# Reading a minibinder's interface with carbonic anhydrase

Our target is a carbonic anhydrase from Micrococcaceae: MSETRTLSPDEALKTLLDGAERARAGRPERPRTSVDHRTVLAGGQHPIAAVLGCSDSRVPMEFAFDAGYGDLFAVRTAGHTLGETVVGSVEFAVAELEVPLVLVLGHTSCGAVTAADHTLSTGDTPGGSVASLVERILPSVIAARNAGHTSVDEAVSVHTARTVERLREASTVLAEAEEAGRLKIVGAVYDLATGAVHVVL

Our starting design is a minibinder of 77 residues: GVHGMTDEEVLQLIEDTLKEMEDRGIQDYDYDDLRYFRDLFVDYMENATDSAEDQKRKNILLFFIQRRLNVVLKKLQ

Every structure and binding outcome here comes from computational prediction, and none is measured.

Let's look at the site, which is mostly helical. The target offers a nonpolar stretch that includes Leu120, Val134, Leu138, Pro139 and Ile142. Alongside it lie charged residues: Glu135 and Arg136, then Arg162, Arg166 and Glu169.

The binder's helix 2 runs past the target's Glu84, Arg166 and Pro139, while helix 3 sets Ile60 against the target's Leu120 and Phe64 against its Val134 and Leu138. Each variant is built from, and compared with, the best design so far, which I'll call the working design.

## Helix 2 and the surface around the target's Arg166

We begin with D33Y. The bottom line: predicted binding is about the same. The binder's Asp33 forms a salt bridge with the target's Arg166, whereas Tyr33 leans on its Arg136. The binder's Asp32 takes over the bridge, which may cover the loss. We keep the starting design.

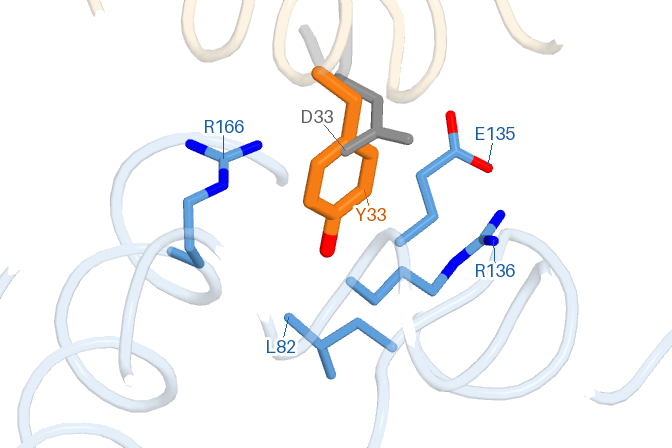
D33Y near the target's Arg136 and Arg166, with the old side chain in gray, the new one in orange and target residues in blue. Dashes in these pictures mark polar contacts in a single prediction; the text follows the consensus of the predictions, so the two can differ.

D33L is predicted to be neutral for binding. Leucine gives up the same salt bridge and rests against the target's Glu135. Apparently position 33 can do without its charge, but the working design stays as it is.

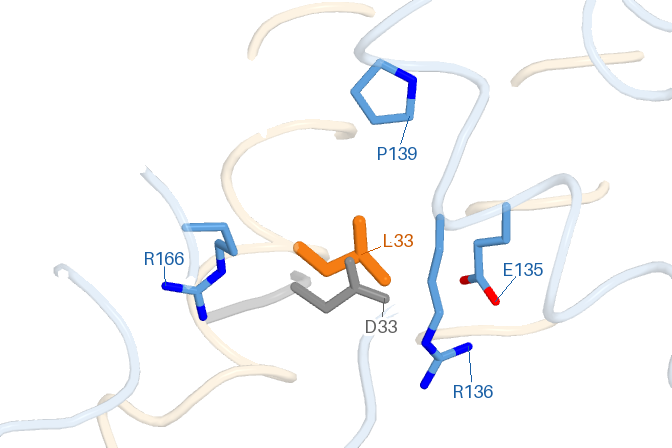
D33L with the target's Glu135, Arg136 and Arg166.

Between the working design and D32V/Y36D, the better predicted binder is the variant, by far. The binder's Asp32 only grazes the target's Arg166, Glu169 and Ala170, while Val32 settles against them. At position 36, tyrosine lies on the target's Arg166 and hydrogen-bonds to Glu169; aspartate instead touches Pro139 and forms salt bridges with Arg162 and Arg166.

Closer packing and complementary charge could both contribute, and we can't divide the credit here. Both swaps go forward.

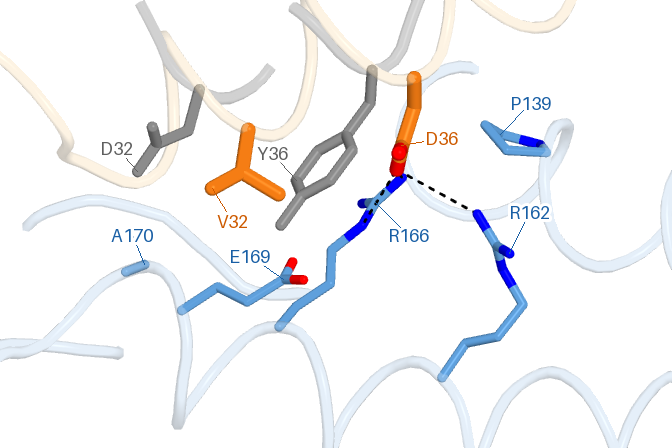
D32V/Y36D with the target's Pro139, Arg162, Arg166, Glu169 and Ala170.

The verdict on F37V/L40F: much poorer predicted binding. The binder's Phe37 covers the target's Glu135 and Pro139, but the shorter valine makes no lasting contact. Phe40 keeps leucine's contacts with the target's Pro139 and Ile142 and adds Arg162. A gap at 37 is a plausible cause, though extra bulk at 40 may also cost something.

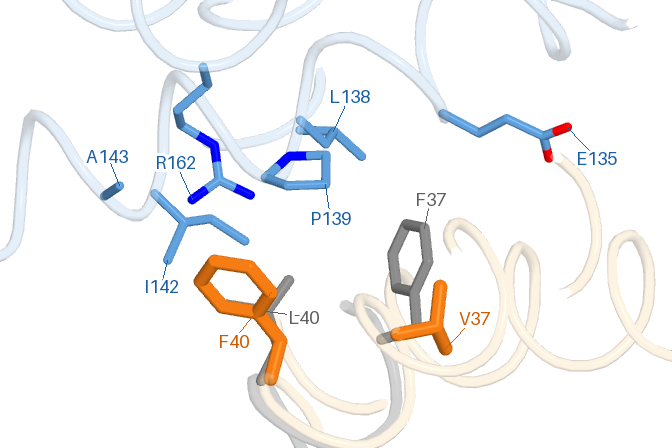
F37V/L40F with the target's Glu135, Pro139, Ile142 and Arg162.

Q27D/V32D is computed to be unfavorable for binding. Gln27, in a binder loop, brushes the target's Glu169 and Ala170, and Asp27 has no stable contact. Asp32 keeps only Arg166 among valine's target partners. Added negative charge may be a poor match for the surface around the target's Glu169, and neither swap is kept.

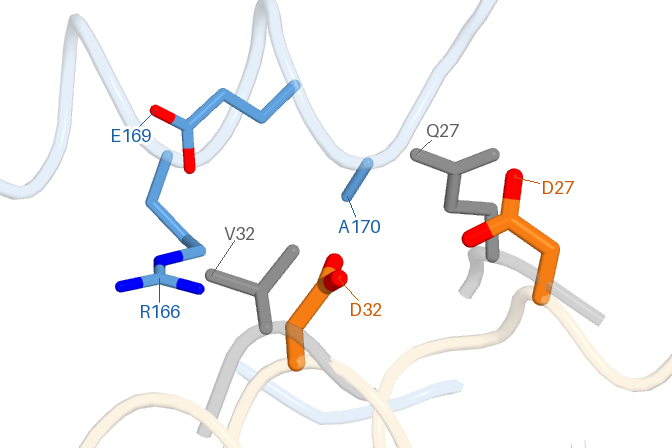
Q27D/V32D with the target's Arg166, Glu169 and Ala170.

Set Y29F/D36Y against the working design, and the working design is expected to bind far better. Losing its hydroxyl, binder residue 29 stays on the target's Arg136 and trades Ala170 for Gly83. Tyr36 regains the hydrogen bond to the target's Glu169 but forfeits the salt bridges and the Pro139 contact. I suspect the large ring suits position 36 poorly, although this pair doesn't isolate it.

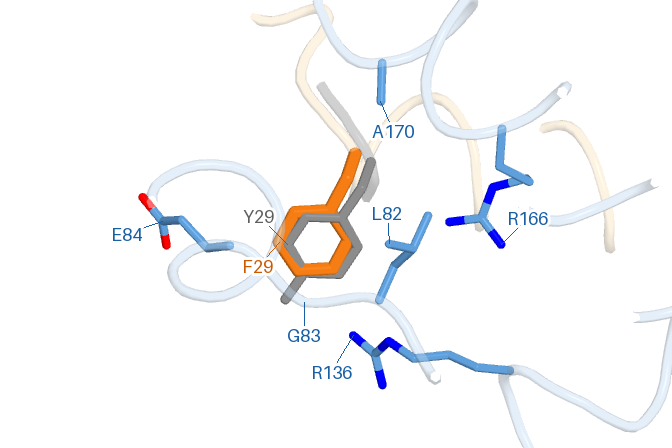
Y29F with the target's Gly83, Arg136 and Ala170.

## Around the target's Glu135, Arg136 and Glu169

The bottom line on R35N/R68D: modelled binding is essentially unaffected. Asn35 drops arginine's salt bridge to the target's Glu169. On helix 3, Asp68 replaces a bridge to the target's Glu135 with a like charge beside it, but also removes a positive charge near its Arg136. Perhaps these effects offset each other, or the bridges are worth little. Both arginines stay.

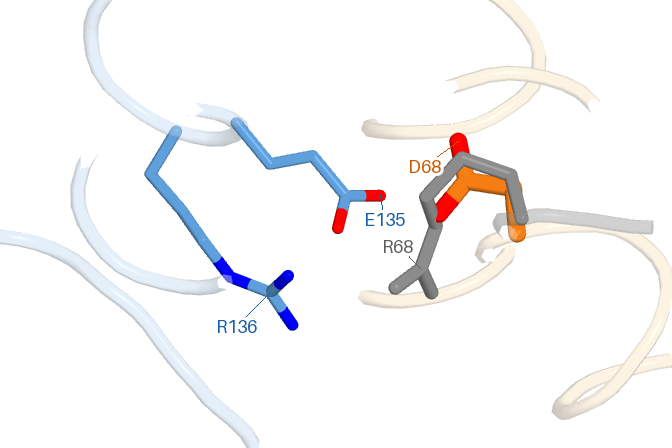
R68D with the target's Glu135 and Arg136.

Y29S is favorable for predicted binding. In the working design, Tyr29 lies against the target's Arg136 and Ala170. Serine sits against its Gly83 instead and hydrogen-bonds to the backbone of Glu84. This swap comes alone, so it earns the credit, probably because a small polar side chain fits close to the target's backbone. Ser29 joins the working design.

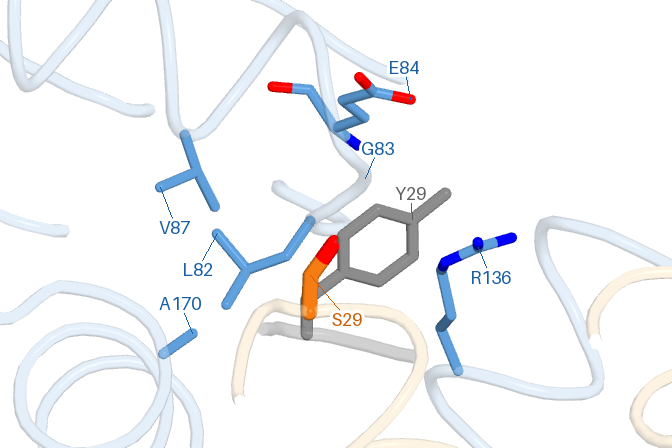
Y29S with the target's Gly83, Glu84, Arg136 and Ala170.

Of the working design and F37K/R67Y, the better modelled binder is the working design. Lys37 gains a salt bridge to the target's Glu135 but loses phenylalanine's contacts with Leu138 and Pro139. Tyr67 surrenders arginine's bridge to that same glutamate and lies along the target's Ala131, Ser132 and Glu135. Lost nonpolar contact at 37 would fit the earlier valine result, though each comes with a second swap.

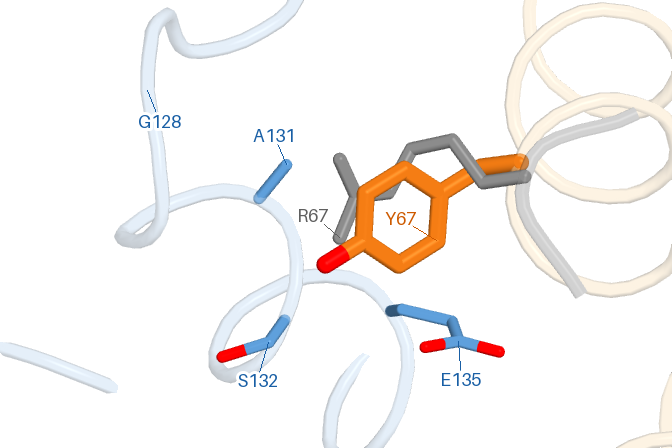
R67Y with the target's Ala131, Ser132 and Glu135.

For D33Y/F37Y, the upshot is improved predicted binding. Binder residue 33 exchanges a salt bridge, now with the target's Arg136, for packing against Leu82, Arg136 and Arg166. Tyr37 keeps a ring on the target's Glu135 and Pro139, loses Leu138, and adds a hydrogen bond to the Glu135 backbone. The binder's Ser29 loses its own hydrogen bond.

It's tempting to credit Tyr37, since D33Y alone is neutral in the starting design, but its neighbors have changed since then. We carry both forward.

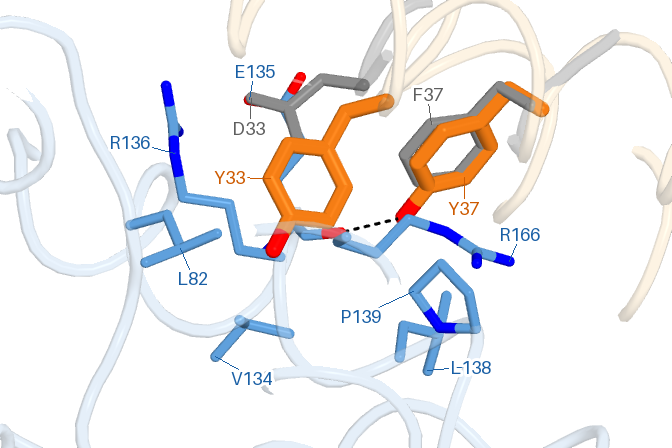
D33Y/F37Y with the target's Leu82, Glu135, Arg136, Pro139 and Arg166.

V32T is predicted to be unfavorable for binding. Threonine has nearly valine's shape, with a hydroxyl in place of a methyl. Yet it holds only the target's Glu169, letting go of Arg166 and Ala170, and the binder's Tyr33 and Asp36 also stop packing against that arginine. This suggests that position 32 needs a nonpolar surface, and Val32 stays.

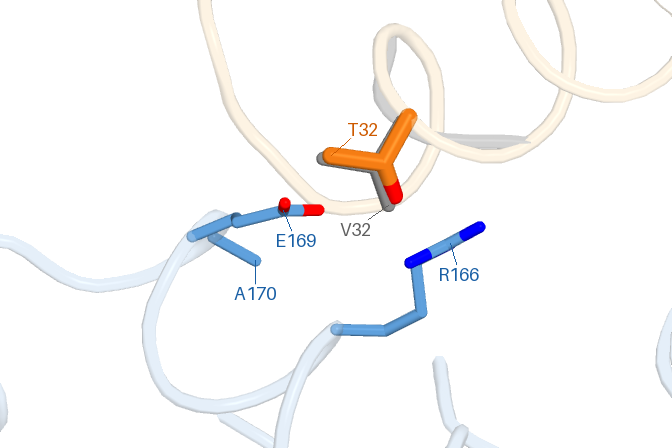
V32T with the target's Arg166, Glu169 and Ala170.

## Helix 3 and its neighbors on helix 2

Between the working design and R68K, neither is predicted to bind better. Lysine loses arginine's packing against the target's Glu135 but keeps the salt bridge, and it remains near the like-charged Arg136. The electrostatics look much the same, and we retain Arg68.

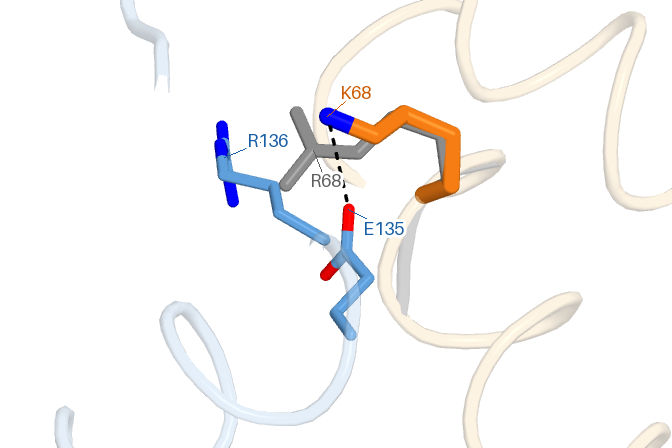
R68K with the target's Glu135 and Arg136.

The bottom line on K56R: no real change in computed binding. Either side chain hydrogen-bonds to the backbone of the target's Ser121 and rests on Thr122 and Gly123. Arginine seems to add nothing, so Lys56 remains.

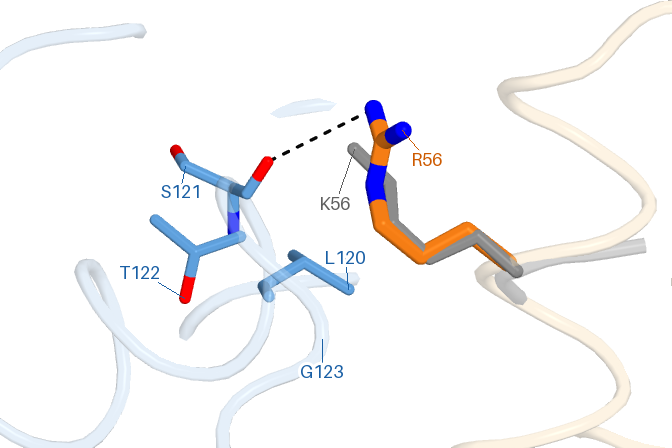
K56R with the target's Ser121, Thr122 and Gly123.

L40Q/F63E is expected to be unfavorable for binding. Gln40 still touches the target's Pro139 and Ile142, but brings a polar amide to nonpolar partners. Glu63 replaces ring packing on the target's Thr125 with a hydrogen bond. Other hydrogen bonds appear, while the binder's Tyr33, Lys56 and Arg57 lose some packing. The new bonds may not repay the cost of taking polar groups out of water.

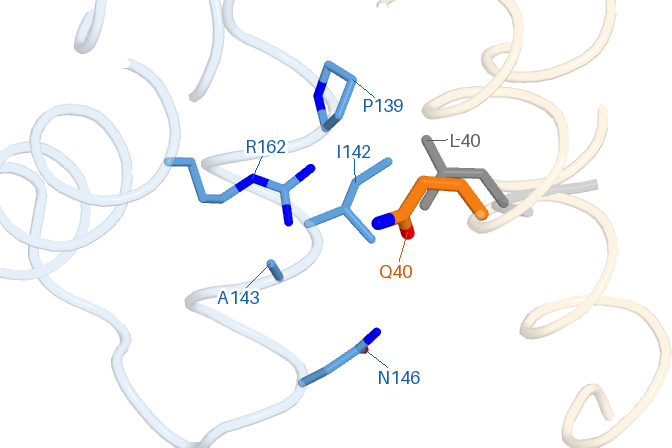
L40Q with the target's Pro139, Ile142 and Asn146.

Compare V32D/F63D with the working design, and the prediction favors the working design by a wide margin. Asp32 keeps valine's contact with the target's Arg166, loses the rest of its packing and puts a negative charge near Glu169. Asp63 hardly reaches the target's Thr125, where phenylalanine rests. Both swaps replace a nonpolar contact with a short acid, and both may share the blame.

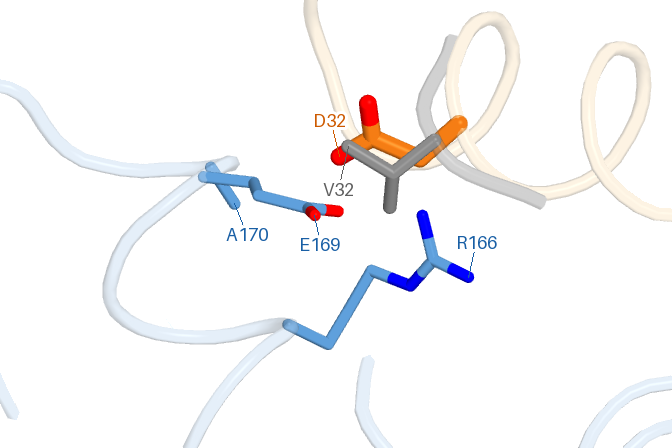
V32D with the target's Arg166, Glu169 and Ala170.

The verdict on K56S/R68Q: predicted binding holds about level. Ser56 loses lysine's hydrogen bond to the target's Ser121 and only skims Gly123. Gln68 stays against the target's Glu135 without a salt bridge. Those polar links may be dispensable, or a new bridge from the binder's Asp30 to the target's Arg136 may compensate. Neither swap goes forward.

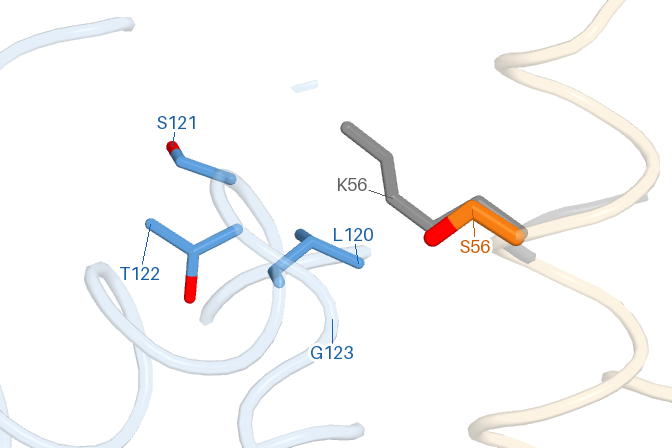
K56S with the target's Ser121, Thr122 and Gly123.

D36T/R57F is modelled as neutral for binding. Thr36 keeps contact with the target's Pro139 but loses aspartate's bridges to Arg162 and Arg166. Phe57 touches the target's Leu120, as arginine does, and also reaches Ile142. Either the added packing offsets a loss, or small size matters more than charge at 36. The working design is unchanged.

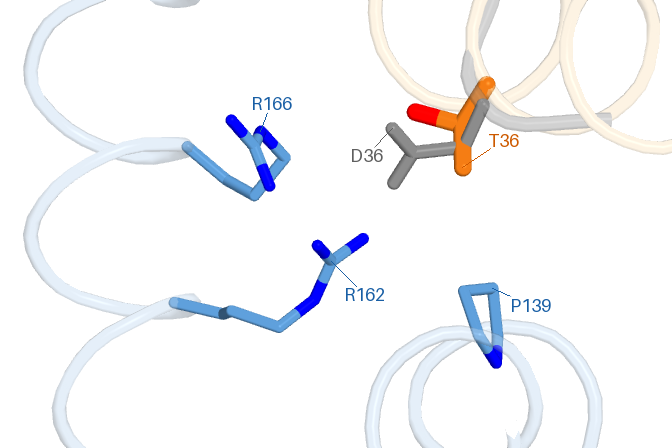
D36T with the target's Pro139, Arg162 and Arg166.

## The whole interface

The best design of the series carries Y29S/D32V/D33Y/Y36D/F37Y. It is predicted to bind far better than the start, with a confidently modelled interface.

Here is its sequence: GVHGMTDEEVLQLIEDTLKEMEDRGIQDSDYVYLRDYRDLFVDYMENATDSAEDQKRKNILLFFIQRRLNVVLKKLQ

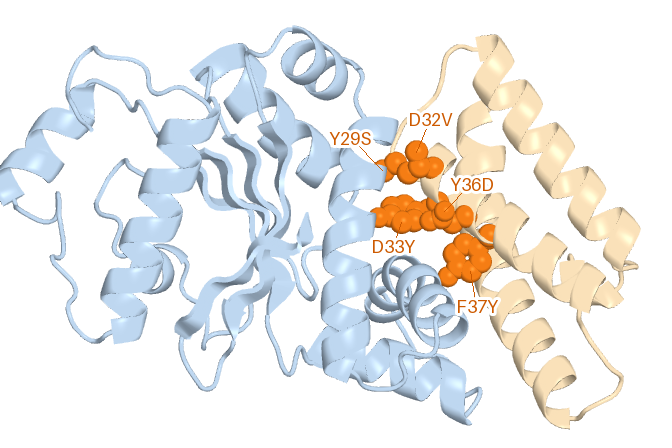
The whole complex, with the target in pale blue, the binder in pale orange and side chains that differ from the start as orange spheres.

So what does this target want? On the binder's helix 2, the predictions favor a small serine at 29 and a nonpolar valine at 32, each supported by a lone swap. Paired swaps point to a compact residue at 36, such as aspartate facing the target's arginines, and an aromatic ring at 37, best as tyrosine together with Tyr33. They are also consistent with keeping leucine at 40.

On helix 3, Ile60 and Phe64 supply nonpolar packing, though neither is varied here. Phe63 and Arg67 look worth keeping on the evidence of paired swaps, while positions 56 and 68 tolerate change.

The predictions argue against polar or acidic residues at 32 and, less directly, against a bulky ring at 36, valine or lysine at 37, and acids at 63. Overall, they favor snug nonpolar and aromatic contact, with hydrogen bonds and salt bridges added where they leave that packing in place.